# Mutating a minibinder against a Salinarimonas DUF6894 domain-containing protein

Target, a DUF6894 domain-containing protein from Salinarimonas: MPVYYFHIRSERGVHPDTEGVRLADGEAVRREAIDRALVEMSEGAKHDEDRMRWMFDVRDDADRPVLSFPFADAIPAG

Starting minibinder: DDFDDDDDDDEFNAEFLAKFKKAMRKNSKVLRKLKRRIKSSGMSDAERRRFIRLVAKNMMKALGVDDEELLEMAMDELDDFLNED

This is the structural model for those sequences.
Amino acid sequence: MPVYYFHIRSERGVHPDTEGVRLADGEAVRREAIDRALVEMSEGAKHDEDRMRWMFDVRDDADRPVLSFPFADAIPAG
Amino acid sequence: DDFDDDDDDDEFNAEFLAKFKKAMRKNSKVLRKLKRRIKSSGMSDAERRRFIRLVAKNMMKALGVDDEELLEMAMDELDDFLNED
Repeated sequence: MPVYYFHIRSERGVHPDTEGVRLADGEAVRREAIDRALVEMSEGAKHDEDRMRWMFDVRDDADRPVLSFPFADAIPAG
Repeated sequence: DDFDDDDDDDEFNAEFLAKFKKAMRKNSKVLRKLKRRIKSSGMSDAERRRFIRLVAKNMMKALGVDDEELLEMAMDELDDFLNED
């Protein structure tokens, strides 16, 4: 099962994911991005920080881009 | 007492609320995840309200709406949903 890294990009820079996670496919990657974005935005709200403009830069273990996921996309848009 | 707000805005506000509630039902799975995280996070009421504001603004943007009165209505709908079980 491939390993993916969910790096966070924000106006402050990049917060690297040093752990990674094994996921079966691209649908699982997107589902994981939604779950993690919800966590990050709820944490931001506790610190009076709007993280809606943050994004995941998801990479595989060869450091190839897999998914570019703005946190706002985790919130229902329709 | 704004007469225009009472009569014409009532129908407009009702149409908005129907669209917003439809969007909430469409995305109920994500909203239930959000509810669980808010409950487990130990948020104060003020912190929760700030988060609800961000969520409501994002959903309204997707509906093409940017209005402070409608934002308050949307926040109340989300707050009601999040306090339901």

All structures and binding effects described here were predicted by computation, and none was measured experimentally.

## Variant 1: phenylalanine in place of Arg37, methionine in place of Glu47

The starting minibinder was the first parent sequence. Its Arg37, in helix 1, rested against target Val39, and its Glu47, in helix 2, against target Lys46. The predicted effect was negative, and the variant could not be placed reliably. Losing the acid beside Lys46 may have contributed, but the two mutations could not be separated.

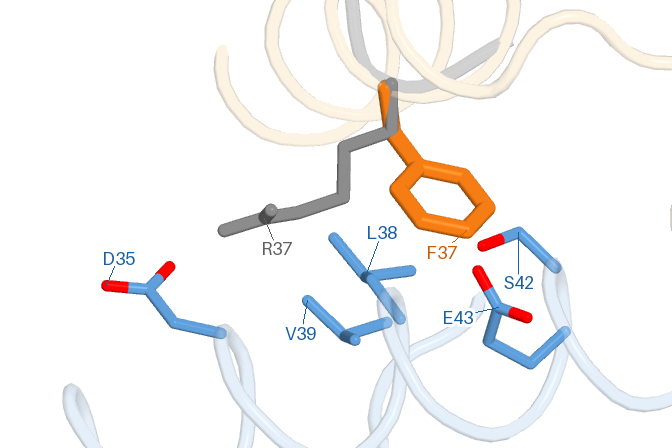
Phenylalanine (orange) in place of Arg37 (gray), overlaid on the parent's pose, with target Asp35, Leu38, Val39, Ser42 and Glu43 (blue). Here and below, any dashes link polar atoms that lie close in one sampled model; the text goes by what most predictions agree on, which may be fewer bonds.

## Variant 2: tryptophan in place of Phe51

Binder Phe51, in helix 2, lay against Met41, Ser42 and Ala45 of a target helix. This mutation had a negative predicted effect. No dependable complex emerged, perhaps because the larger indole ring did not fit.

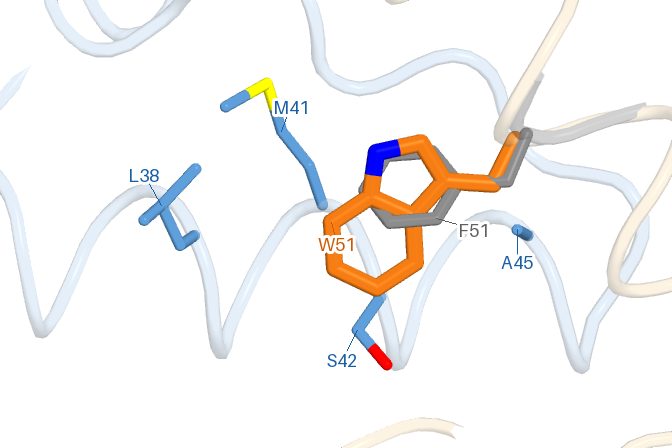
Tryptophan in place of Phe51, with target Leu38, Met41, Ser42 and Ala45.

## Variant 3: arginine in place of both Lys33 and Asn58

Binder Lys33, in helix 1, formed a salt bridge with target Asp35 and touched Leu38. Binder Asn58, in helix 2, contacted target Met52 and Ile75 and hydrogen-bonded to the Ala72 backbone. The predicted effect was positive, making this the parent sequence.

Arg33 kept the salt bridge but left Leu38. Arg58 retained the asparagine's contacts, leaned on Ala72 and gained a salt bridge with target Asp73, while binder Leu54 lost touch with Met52. The added charge pair may have helped in this background, though neither mutation was tested alone.

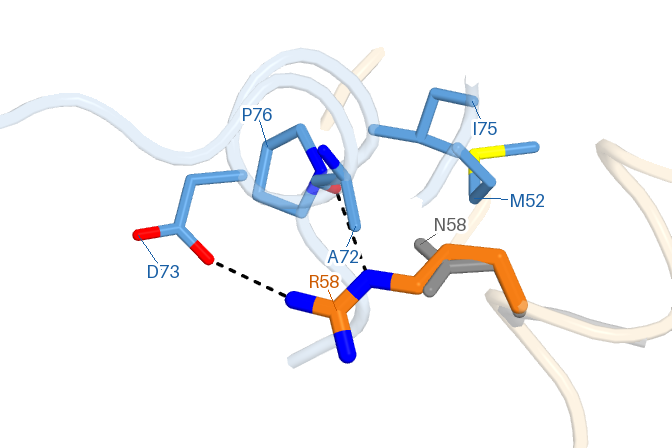
Arginine in place of Asn58, with target Met52, Ala72, Asp73, Ile75 and Pro76.

## Variant 4: leucine in place of Arg33, phenylalanine in place of Leu54

Binder Arg33 paired with target Asp35, and binder Leu54, in helix 2, touched Asp50 in a target loop. Together the mutations were negative in the prediction. Leu33 met target Leu38, Phe54 reached target Ala45, Glu49 and Asp50, and binder Lys26 lost contact with Gly78. The added packing apparently did not offset the missing salt bridge or a poorly fitting ring.

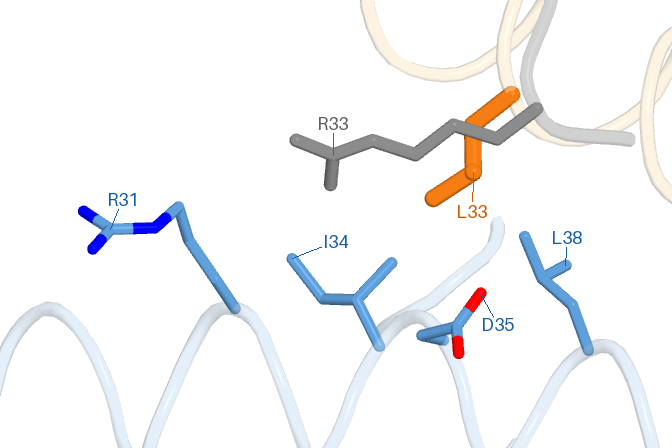
Leucine in place of Arg33, with target Arg31, Ile34, Asp35 and Leu38.

## Variant 5: glutamate in place of Asn27, leucine in place of Arg58

Binder Asn27, in helix 1, touched target Pro76 and hydrogen-bonded to its backbone. Binder Arg58 engaged target Met52, Ala72, Asp73 and Ile75. The predicted effect was negative, and the binding mode became uncertain. Neither new side chain could donate a hydrogen bond, a plausible cost beside exposed backbone carbonyls.

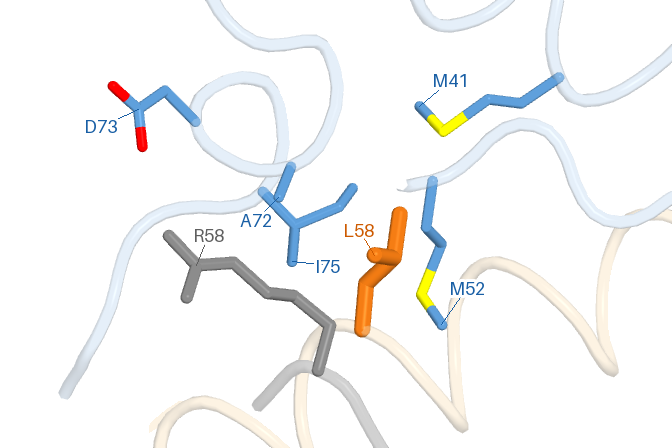
Leucine in place of Arg58, with target Met41, Met52, Ala72, Asp73 and Ile75.

## Variant 6: valine in place of both Ala23 and Leu54

Binder Ala23, in helix 1, had no consistent target partner, while Leu54 touched target Asp50. The pair gave a negative predicted effect and no trustworthy pose. Valine suits helices less well than either original residue and has less reach than leucine, and both properties could have mattered.

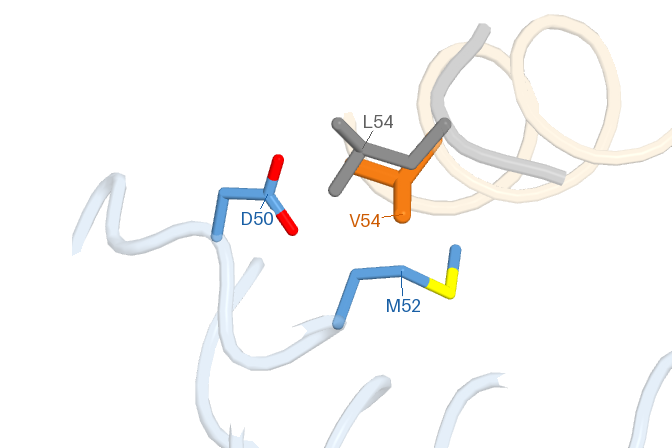
Valine in place of Leu54, with target Asp50 and Met52.

## Variant 7: isoleucine in place of Asn27, serine in place of Phe51

Binder Asn27 bonded to the target's Pro76 backbone, and Phe51 covered target Met41, Ser42 and Ala45. The predicted effect was strongly negative, with no reliable placement. Removing a large hydrophobic ring along with a hydrogen bond probably undermined two separate parts of the interface.

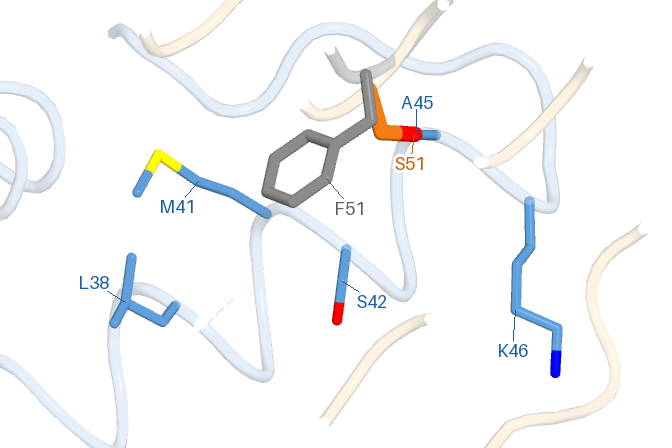
Serine in place of Phe51, overlaid on the parent's pose, with target Leu38, Met41, Ser42, Ala45 and Lys46.

## Variant 8: valine in place of Ser41, histidine in place of Met43

Binder Ser41, late in helix 1, hydrogen-bonded through its backbone to target Lys46. Met43, in the following loop, touched target Ser42 and Lys46. Here the predicted effect was negative, and the pose was unresolved. The mutations may have disturbed the turn between the binder's helices.

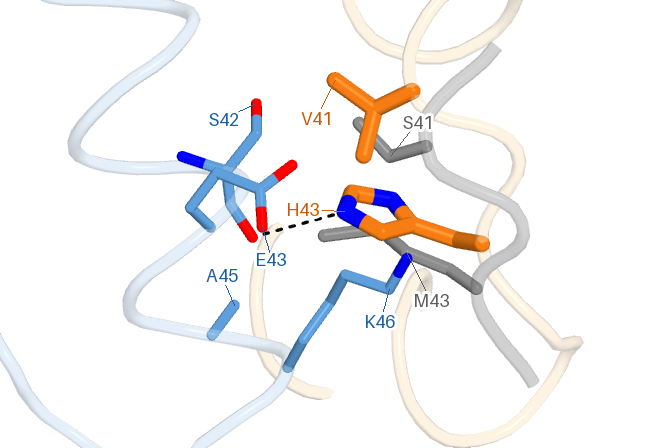
Valine in place of Ser41 and histidine in place of Met43, with target Ser42, Glu43, Ala45 and Lys46.

## Variant 9: aspartate in place of Leu54, methionine in place of Val55

These neighbors in binder helix 2 touched target Asp50 and Ile75, respectively. Changing them had a large negative predicted effect and left no credible complex. Repulsion between the new aspartate and target Asp50 was a likely factor, although the longer methionine might also have crowded Ile75.

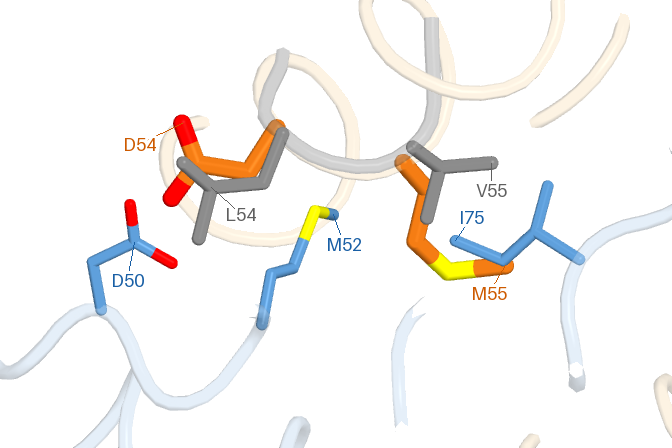
Aspartate in place of Leu54 and methionine in place of Val55, with target Asp50, Met52 and Ile75.

## Variant 10: serine in place of Asn27, threonine in place of Val55

Binder Asn27 hydrogen-bonded to target Pro76, and Val55 sat against target Ile75. The prediction came out negative. Both new residues still touched those partners, but the hydrogen bond was gone and threonine brought a hydroxyl to a hydrophobic contact. Either could explain the decline.

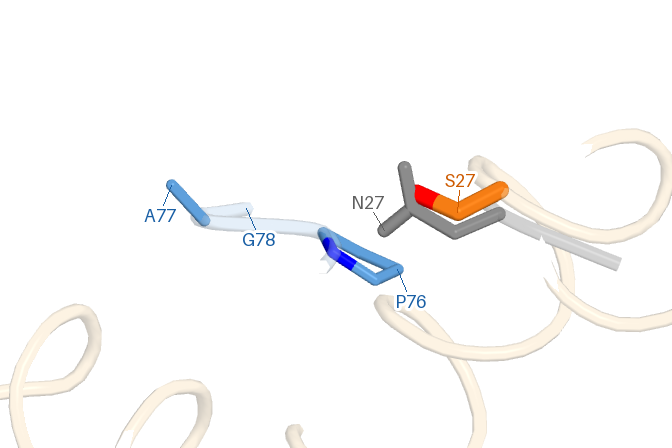
Serine in place of Asn27, with target Pro76, Ala77 and Gly78.

## Variant 11: serine in place of Val30, valine in place of Arg37

In the parent's helix 1, Val30 touched target Ile34 and Arg37 touched target Val39. The mutations had a positive predicted effect and were carried forward. Ser30 lay against target Pro76, and Val37 met both Leu38 and Val39. A compact nonpolar residue plausibly suited that hydrophobic pair, though serine's share of the gain was unknown.

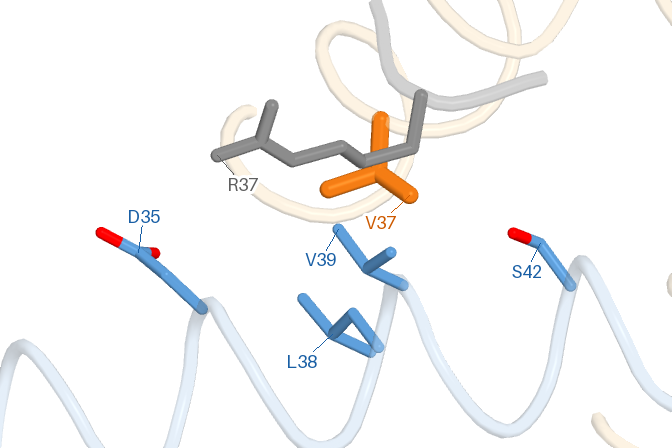
Valine in place of Arg37, with target Asp35, Leu38, Val39 and Ser42.

## Variant 12: glutamine in place of Glu47, serine in place of Phe51

Binder Glu47 lay against target Lys46, and Phe51 against target Met41, Ser42 and Ala45. The predicted effect was sharply negative, and no convincing pose was found. Serine at binder position 51 was shared with variant 7, pointing toward the lost ring without clearing the glutamine.

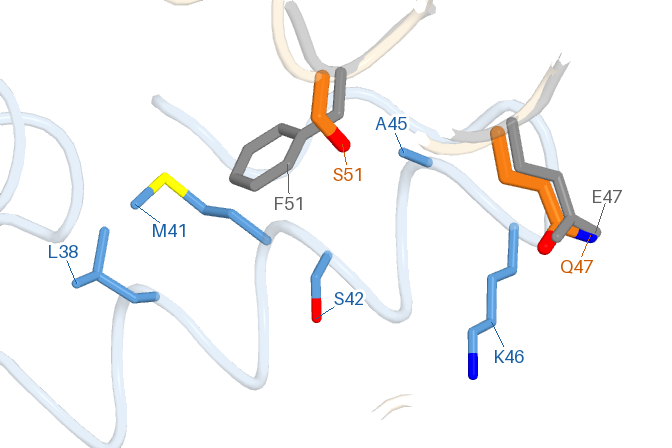
Glutamine in place of Glu47 and serine in place of Phe51, overlaid on the parent's pose, with target Leu38, Met41, Ser42, Ala45 and Lys46.

## Variant 13: methionine in place of Arg33, alanine in place of Phe51

Binder Arg33 paired with target Asp35 and touched Ile34 and Leu38, close to the like-charged Arg31. Binder Phe51 still covered target Met41, Ser42 and Ala45. A strongly negative predicted effect followed, with the binder's placement uncertain. Any relief of repulsion from Arg31 was presumably outweighed by losing the salt bridge and the ring.

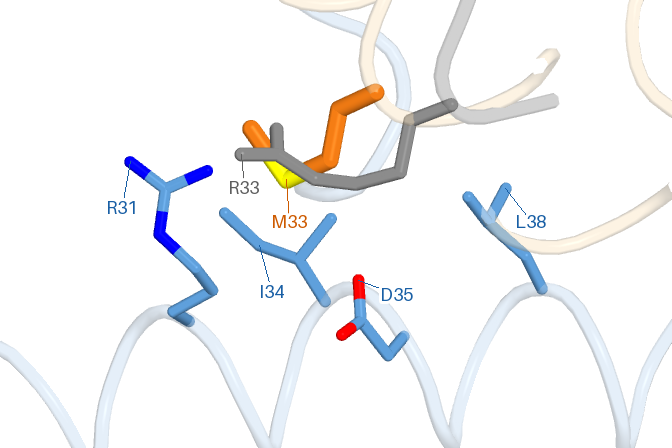
Methionine in place of Arg33, with target Arg31, Ile34, Asp35 and Leu38.

## Variant 14: arginine in place of Lys26, isoleucine in place of Leu34

In binder helix 1, Lys26 touched the target's terminal Gly78 and hydrogen-bonded to its backbone, while Leu34 only grazed target Leu38. The predicted effect was positive, and the variant became the parent sequence. Binder Ile34 settled against Leu38, Arg26 just brushed Gly78, and binder Arg50 gained packing against target Asp48. Closer hydrophobic contact may have helped, but neither mutation was isolated.

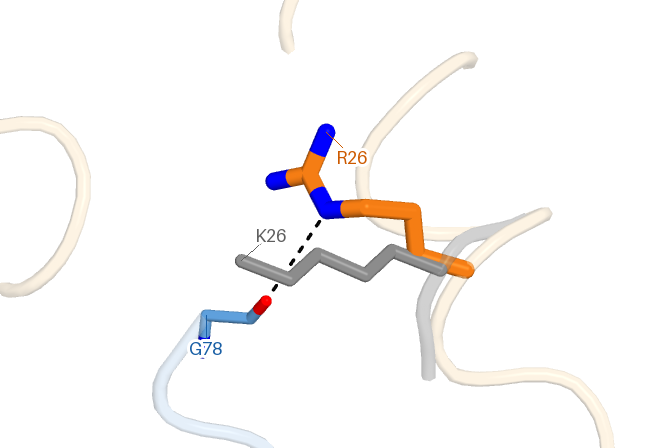
Arginine in place of Lys26, with target Gly78.

## Variant 15: glycine in place of Ala62

Binder Ala62, in helix 2, rested on target Ala77. Removing its methyl group had a positive predicted effect, and the mutation was kept. Gly62 only skimmed target Ala77 and Gly78. Binder Ala23 gained contact with Gly78 and Arg33 with target Ile34 and Leu38, while Phe51 left Ala45. The extra room may have let the target's tail settle differently.

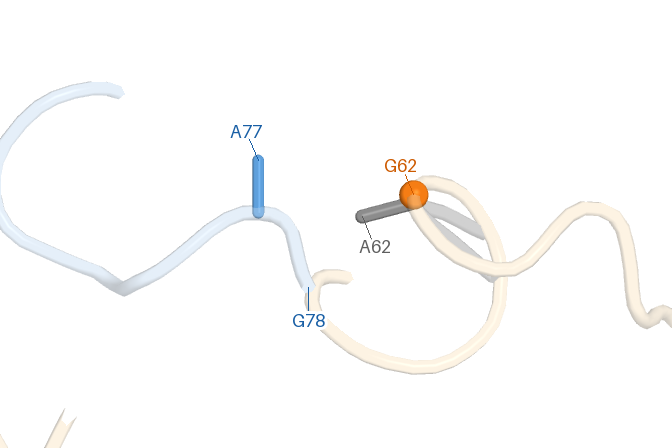
Glycine in place of Ala62, with target Ala77 and Gly78.

## Variant 16: phenylalanine in place of Leu54

Binder Leu54 now touched target Asp50 and Met52. The predicted effect of the substitution was negative. Phe54 met the same two residues, so the contacts did not explain the result. It did suggest that the ring had contributed to the decline in variant 4.

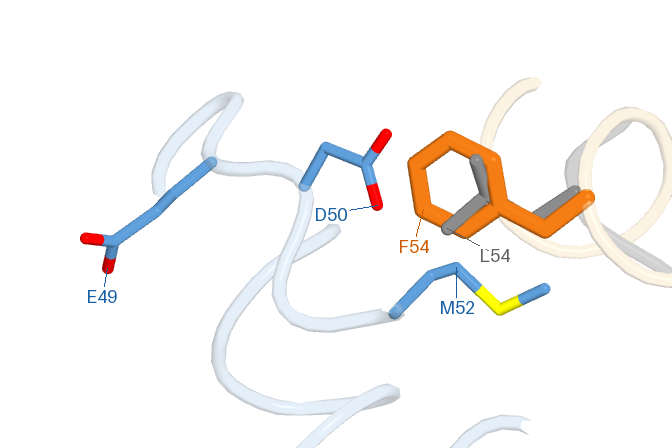
Phenylalanine in place of Leu54, with target Glu49, Asp50 and Met52.

## Variant 17: lysine in place of Arg33, asparagine in place of Arg58

Binder Arg33 paired with target Asp35 and touched Ile34 and Leu38. Binder Arg58 paired with target Asp73, bonded to the Ala72 backbone and touched Ala72, Ile75 and Ala77. Restoring the starting residues had a roughly neutral predicted effect, and the parent sequence was retained.

Lys33 kept Asp35 and Leu38, while Asn58 touched target Met52 and Ile75 and bonded to the Pro76 backbone. Binder Leu31 gained contact with Pro76, and Val37 lost Val39. The Asp73 salt bridge thus seemed dispensable in this background.

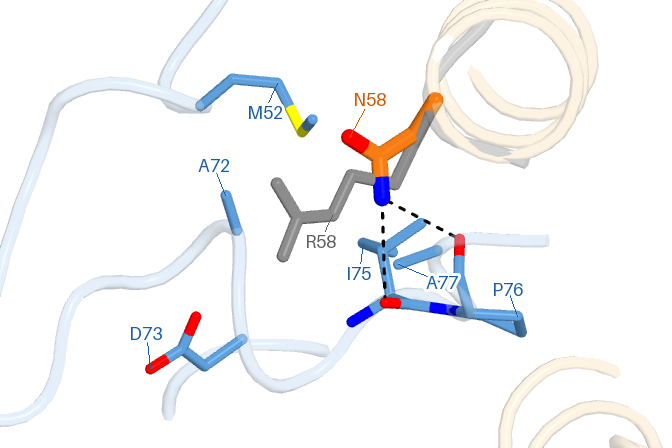
Asparagine in place of Arg58, with target Met52, Ala72, Asp73, Ile75, Pro76 and Ala77.

## The resulting design and the target's preferences

The best design was variant 15: DDFDDDDDDDEFNAEFLAKFKKAMRRNSKSLRRIKRVIKSSGMSDAERRRFIRLVAKRMMKGLGVDDEELLEMAMDELDDFLNED

It carried Arg26, Ser30, Arg33, Ile34, Val37, Arg58 and Gly62, ranked far above the start in the predictions, and had a confidently modelled interface.

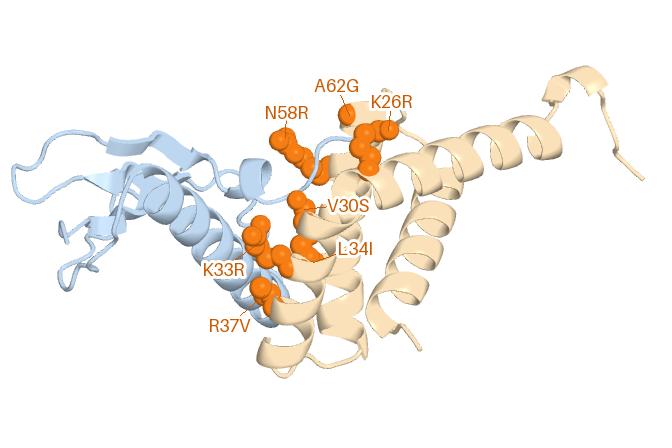
The final complex, with the target pale blue, the binder pale orange and side chains differing from the start as orange spheres.

Along the target's helix, the predictions favored phenylalanine at binder position 51 against Met41 and Ser42, compact branched residues at binder positions 34 and 37 against Leu38 and Val39, and lysine or arginine at binder position 33 facing Asp35. Beside the target's Asp48, Asp50 and Met52, the best design kept Arg50 for a salt bridge and Leu54 for packing. It also retained Ser41, Met43 and Glu47 near target Ser42 and Lys46.

At the target's tail, the predictions favored hydrogen-bond donors, with asparagine at binder position 27 and arginine or asparagine at 58. They also favored valine at binder position 55 against Ile75 and glycine at 62 beside Ala77, while binder Ser30 and Met59 flanked Pro76 and Arg26 bonded to Gly78 in the final model.

The clearest binder mutations to avoid, each predicted to be negative alone, were tryptophan at position 51 and phenylalanine at 54. On evidence from paired mutations only, the predictions also disfavored a small residue at 51, an acid at 54 and loss of the positive charge at 33.